Interviewer: The binder covers a strand surface of YacL, a UPF0231 protein from Salmonella gallinarum, where hydrophobic side chains lie among acidic loops.

The target sequence is: MDYEFLRDVTGGVKVRMSMGHEVVGHWFNEEVKDNLSLLDEVEQAARTVKGSERSWQRAGHEYTIWMDGEEVMIRANQLDFSGDEMEEGMSYYDEESLSLCGMEDFLRVVAAYREFVSKA

The starting minibinder, 89 residues long, is: SPELEAEKEEVIKLIEAWTKKYKNLALSYAQTEKQKKKVEHLFGKLQDYSIYRARESNKPKGVLKRFMEMLMILIEAAIENLKAAAANQ

This is the structural model for those sequences.
């Protein structure tokens, strides 16, 4: 799972994830933004679920994060089934609805995000 | 161990069977080819991820438990949103 951090023209931080993990990036961009206390909550939840049979979830405005000690799932709150039909012969790909990753990989991105945001 | 590998294979079969069952249920609410492709994509993504984790795990039954939790979340969201799309047509 690869990631990239960018600053936009306003100085805001954007996260872009590798293929298959785009919704992790969307969660950072739409739920975390300037709200670093959400990251504190997520890291605390990760410590709480570690080594247990319990899971934890948090519904944001647009995305819900679910995790246990091993897995993270981030999904859009609304799965968009609208829109025009695809052109014939095109491959279907959906970068807006669902991403899954291991807890270790996810926490690595969180740590890297904190480091990037903290740089002057 | 042969016992662990047999357990992995049983868990993978269950993941495939439960995915097929709930994917087909979601497909019964899909009205367009794009909606069907999205259903196939979402359930395929969860299945592929869960099979990968089962192959890597020394506790495949734990992987199955997590898969079932995620599957129930996914099917509930899919049906709710497919019904909403149908009501707006």
């Amino acid at each position: 799972m690869d990631y990239e951090f960018l600053r936009d023209v306003t100085g805001g931080v954007k996260v872009r994830m590798s293929m298959g993990h785009e919704v992790v990036g969307h969660w950072f961009n739409e739920e975390v933004k300037d709200n670093l206390s959400l990251l504190d909550e997520v890291e605390q939840a990760a410590r709480t679920v570690k080594g247990s049979e319990r899971s934890w979830q948090r519904a944001g405005h647009e995305y819900t994060i679910w995790m246990d000690g091993e897995e993270v799932m981030i999904r859009a709150n609304q799965l968009d089934f609208s829109g025009d039909e695809m052109e014939e012969g095109m491959s279907y790909y959906d970068e807006e609805s669902l991403s899954l990753c291991g807890m270790e990989d996810f926490l690595r991105v969180v740590a890297a995000y904190r480091e990037f945001v903290s740089k002057a | 161990s042969p016992e662990l590998e047999a357990e992995k294979e049983e868990v993978i079969k269950l993941i495939e069977a439960w995915t097929k069952k709930y994917k087909n249920l979601a497909l019964s609410y899909a009205q367009t080819e794009k909606q069907k492709k999205k259903v196939e994509h979402l359930f395929g993504k969860l299945q592929d991820y869960s099979i990968y984790r089962a192959r890597e795990s020394n506790k495949p039954k734990g992987v199955l438990k997590r898969f079932m939790e995620m599957l129930m979340i996914l099917i509930e969201a899919a049906i709710e949103n497919l019904k909403a799309a149908a009501a707006n047509q």

How do they meet?

Designer: Binder helix 2 runs from target F81 and Y92 toward E71, while helix 3 covers target W66 and M73. All structures and binding effects here are computed, not measured, and may be mistaken.

Interviewer: Each round builds on the running best. Is binding better after K34S+K38L+K45W, or not?

Designer: Not. It's predicted to be far worse, so the start stays. On helix 2, leucine 38 loses the salt bridge to target D94 and hydrogen bonds to D80 and S97. Tryptophan 45 gives up bonds to the target backbone at G20 and L98, and serine 34 bonds to target G83 instead of D84 and E85. Removing lysines beside acidic loops is a plausible cause, though no single mutation can be blamed.

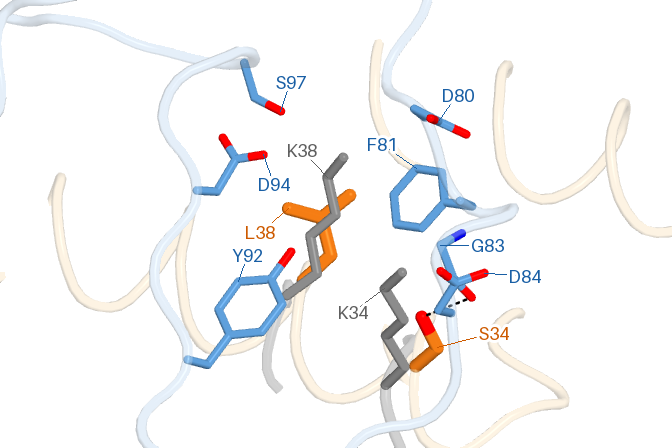
K38L and K34S, old side chains gray and new ones orange, with target residues including D80, D84 and D94 in blue. Only one of the repeated predictions is pictured each time, with dashes for its possible hydrogen bonds; a bond that most other predictions lack is treated as absent in the text.

Interviewer: Can you tell me whether K59N damages the interface?

Designer: No, it's predicted to benefit binding slightly, and it is kept. This binder loop position has no lasting target contact before or after. Binder K65 gains a salt bridge to target E53, so any effect may be indirect.

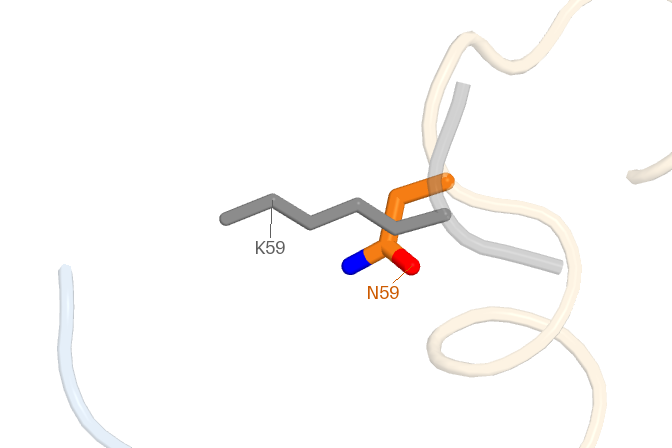
K59N, with no target residue near enough to draw.

Interviewer: True or false: M70F would boost affinity.

Designer: False; predicted affinity stays level, and methionine remains. Either side chain on helix 3 rests against target W66, M73 and L100, although the ring loses touch with E71. This hydrophobic patch seems to accept a ring without rewarding it.

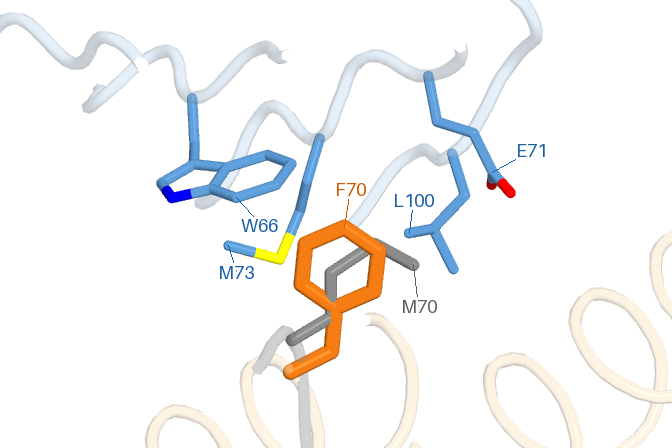
M70F beside target W66, E71, M73 and L100.

Interviewer: Does K34M+K45H+Y49F strengthen binding?

Designer: No, modelled binding stays about the same, so the set is dropped. On helix 2, phenylalanine 49 lacks the hydroxyl that bonds to target E71, C101 and G102, but still lies against E71, L100 and C101. Histidine 45 keeps the backbone bond to target L98, and methionine 34 nestles against target E85, M86 and Y92. New packing may offset the lost bonds.

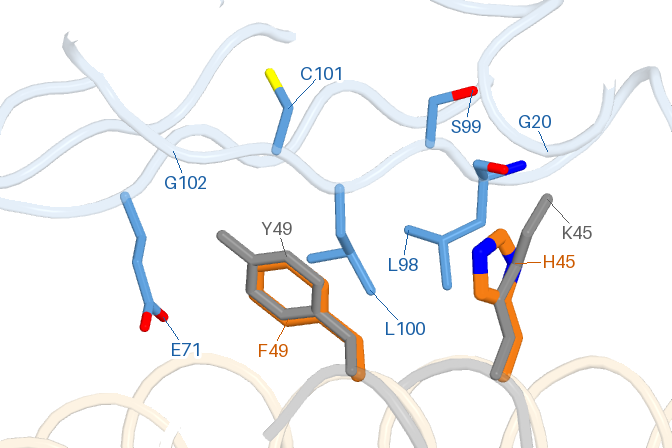
Y49F and K45H near target E71, L98, L100 and C101.

Interviewer: In your view, is K34R+L64F+K65R a gain or a loss?

Designer: Seemingly a gain, by prediction, and it becomes the running best. Arginine 34 adds a hydrogen bond to the backbone of target D84. On helix 3, arginine 65 keeps the backbone bond to target E53 while its salt bridge moves from E53 to D68. Binder position 64 makes no stable contact either way. Arginine's reach may suit these acidic loops, but the credit can't be divided.

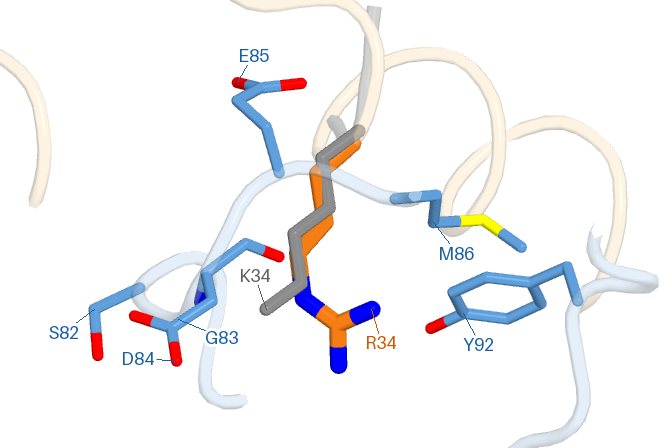
K34R beside target G83, D84 and E85.

Interviewer: Is binding better after I73F, or not?

Designer: Not. It's computed to be worse, so isoleucine stays. From helix 3 it sits against target W66 and M73, whereas phenylalanine leaves W66 for T64 and R75. Binder E69 also loses its hydrogen bond to target W66. The ring may be too bulky for isoleucine's place.

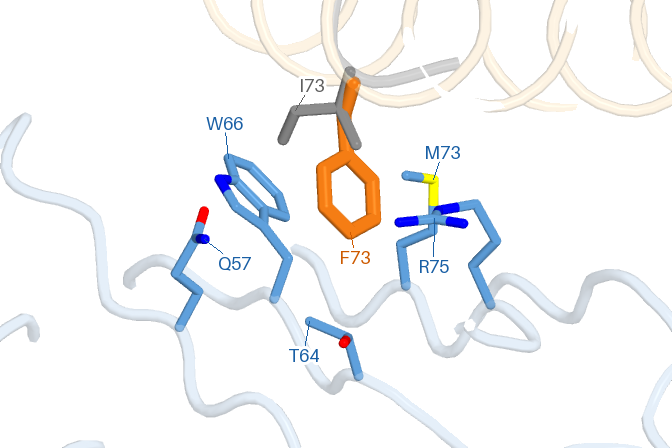
I73F among target T64, W66, M73 and R75.

Interviewer: Would you say H41R damages the interface?

Designer: No, binding is expected to hold, though the running best keeps histidine. This helix 2 position trades contact with target Y92 and D94 for a salt bridge to E96, apparently an even exchange.

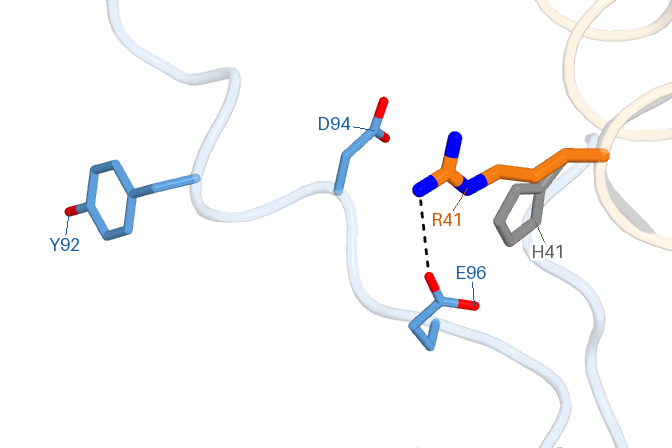
H41R near target Y92, D94 and E96.

Interviewer: True or false: R34Y+R65N would raise affinity.

Designer: False; predicted affinity goes down, and both arginines stay. Tyrosine 34 spreads over target F81, M86 and Y92 but loses the backbone bond to D84. Asparagine 65, short and neutral, lets go of target E53 and D68. Either mutation could be responsible.

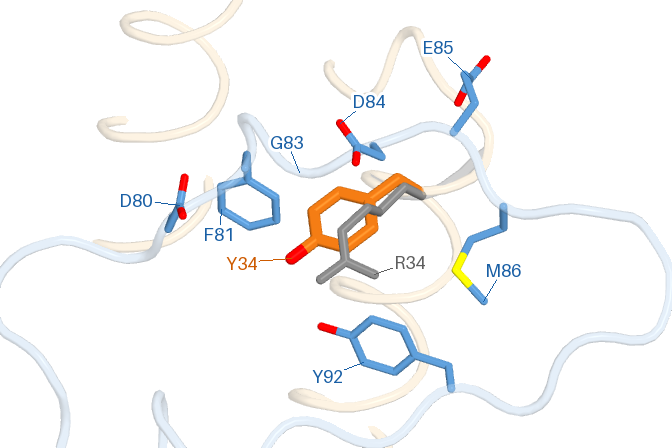
R34Y with target F81, D84, M86 and Y92.

Interviewer: Does R34L+L42H+R66N strengthen binding?

Designer: No, modelled binding gets much weaker, and none is kept. Leucine 34 loses the hydrogen bonds to target D84 and E85. On helix 2, the more polar histidine 42 leaves target L98 for F81. On helix 3, asparagine 66 bonds to target D68 but cannot replace arginine's salt bridges to D68 and E71. Lost charge and lost hydrophobic contact may both matter.

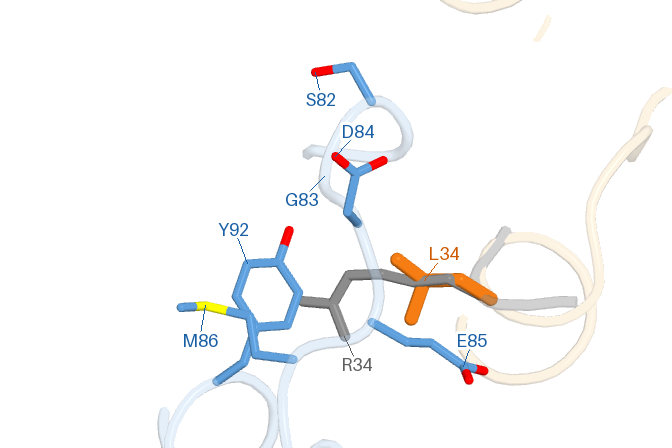
R34L beside target G83, D84, E85 and Y92.

Interviewer: Would you call W18N+E69Q a gain or a loss?

Designer: Seemingly neither; the prediction is a wash, so the pair is set aside. Position 18, on helix 1, has no regular target partner in either form. Glutamine 69, on helix 3, still leans on target W66 but drops the hydrogen bonds to S55 and W66. Binder R65 also loses its bonds to target E53 and D68. The contacts don't explain why this costs so little.

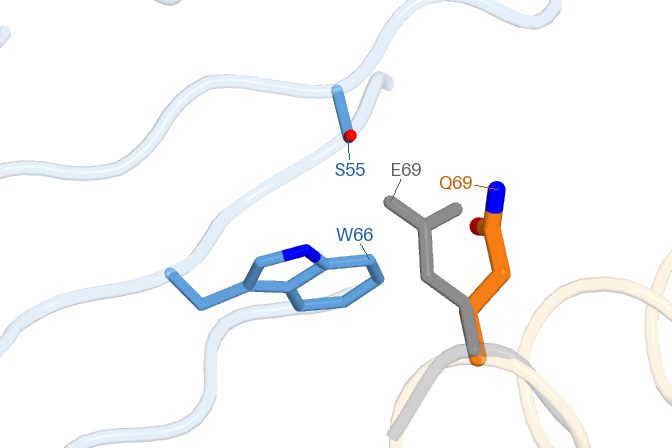
E69Q beside target S55 and W66.

Interviewer: Is binding better after K37W+V39F, or not?

Designer: Not better; it's predicted to be unchanged, and neither carries forward. These larger helix 2 residues keep their neighbours, with tryptophan adding target E85 and phenylalanine target L79. However, binder T32, R34 and Q35 lose hydrogen bonds to that same loop, which may cancel the extra contact.

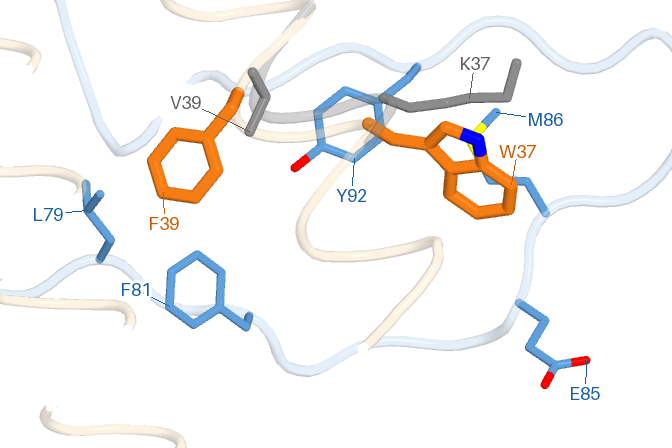
K37W and V39F with target L79, F81, E85 and Y92.

Interviewer: Can you tell me whether R65N alone damages the interface?

Designer: Yes, binding is expected to suffer, so arginine stays. Asparagine again loses the backbone bond to target E53 and the salt bridge to D68. With the mutation isolated, the likely lesson is that this position needs length, positive charge or both.

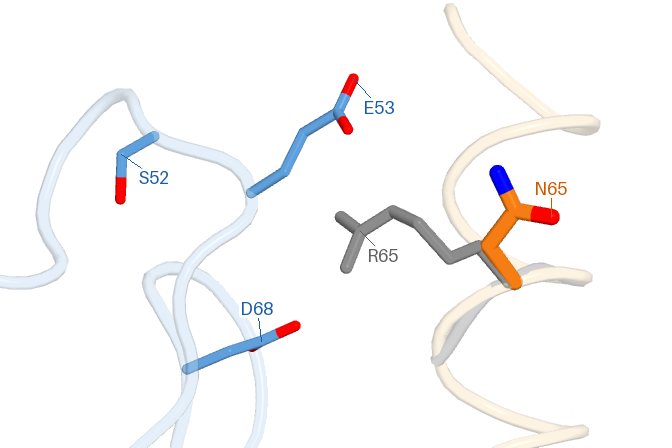
R65N near target S52, E53 and D68.

Interviewer: True or false: A77Q+A78I would boost affinity.

Designer: True, predicted affinity goes up, and both join the running best. On helix 3, alanine 77 only grazes the target. Glutamine reaches far enough to hydrogen-bond with target R75 and the backbone of A76 and N77, while resting on L79. Isoleucine 78, like the alanine before it, merely brushes target L79 and F81. The contacts point toward glutamine, but neither mutation is tested alone.

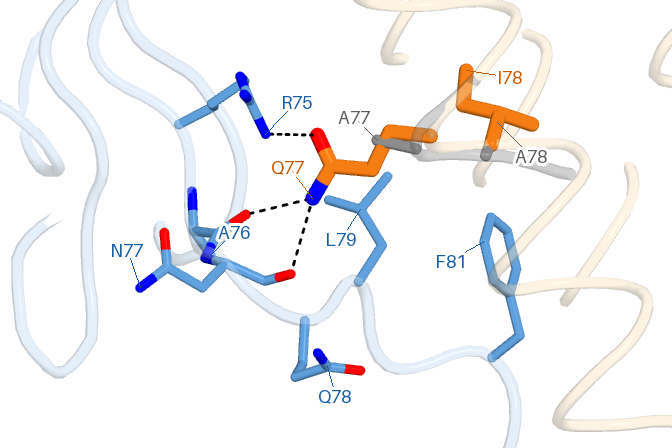
A77Q and A78I beside target R75, A76, N77, L79 and F81.

Interviewer: Does R65N+M70V+L82M strengthen binding?

Designer: No, computed binding gets weaker, and the running best stands. Along helix 3, asparagine 65 forfeits the bonds to target E53 and D68, the shorter valine 70 no longer reaches target L100, and methionine 82 meets target F81 as leucine does. R65N is already unfavorable alone, so the others' share is unclear.

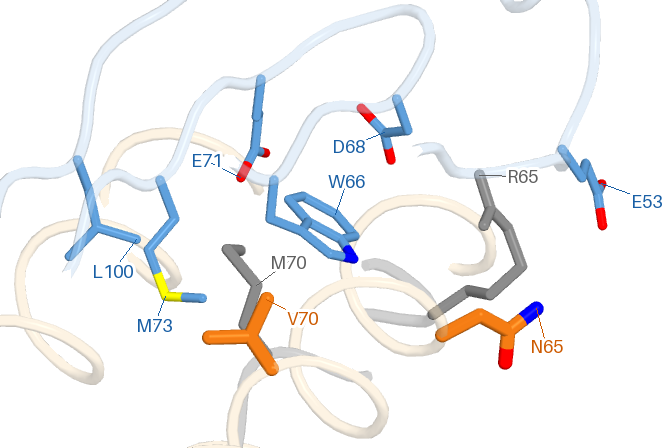
M70V and R65N with target E53, W66, D68, M73 and L100.

Interviewer: Do you see R65K as a gain or a loss?

Designer: Seemingly neither; it's a predicted wash, and arginine remains. Lysine replaces arginine's contacts with a salt bridge to target E53. Either long, positive side chain appears to serve, which cautions against crediting K65R alone for the earlier gain.

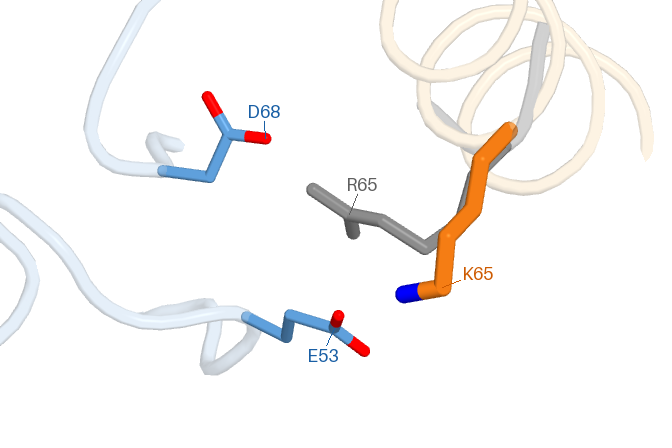
R65K near target E53 and D68.

Interviewer: Is binding better after R53N, or not?

Designer: Not better; the prediction is about the same, so it isn't adopted. This helix 2 position exchanges salt bridges to target E70 and E71 for a hydrogen bond to E71. Evidently not every salt bridge here is essential.

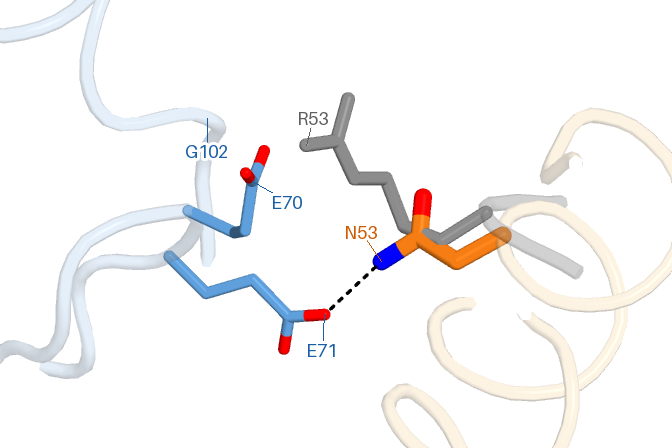
R53N beside target E70, E71 and G102.

Interviewer: Which design comes out best overall?

Designer: The one carrying K34R+K59N+L64F+K65R+A77Q+A78I. It is predicted to bind far better than the start, with a confidently modelled interface.

Its sequence is: SPELEAEKEEVIKLIEAWTKKYKNLALSYAQTERQKKKVEHLFGKLQDYSIYRARESNNPKGVFRRFMEMLMILIEQIIENLKAAAANQ

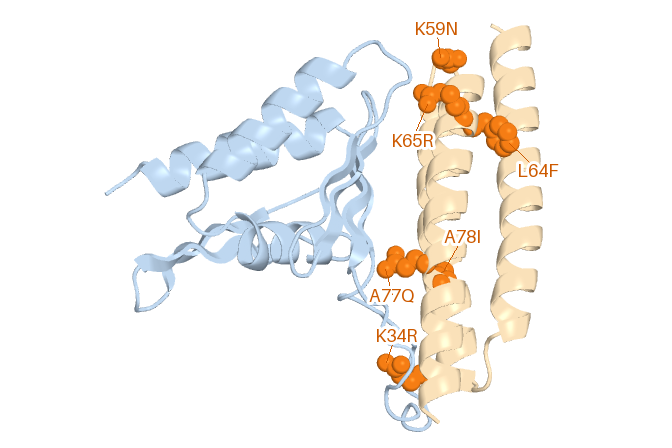
The final complex, with the target pale blue, the binder pale orange and side chains that differ from the start as orange spheres.

Interviewer: What does this target want from a binder?

Designer: The predictions favor a hydrophobic centre flanked by long, positive side chains. Binder M70 and I73 cover target W66 and M73, binder L42 meets target L98, and an aromatic ring at binder 49 lies on target L100. Around them, the clearest preference is for arginine or lysine at binder 65. Binder R34, K38 and R66 facing the acidic residues, and Q77 bonding near target R75, also look favorable, though that evidence comes from combined mutations.

The predictions argue against asparagine at binder 65, phenylalanine at 73, and the combinations that strip the charge from 38 or 66. Larger aromatic side chains at binder 37, 39 and 70 seem tolerated but bring no computed gain.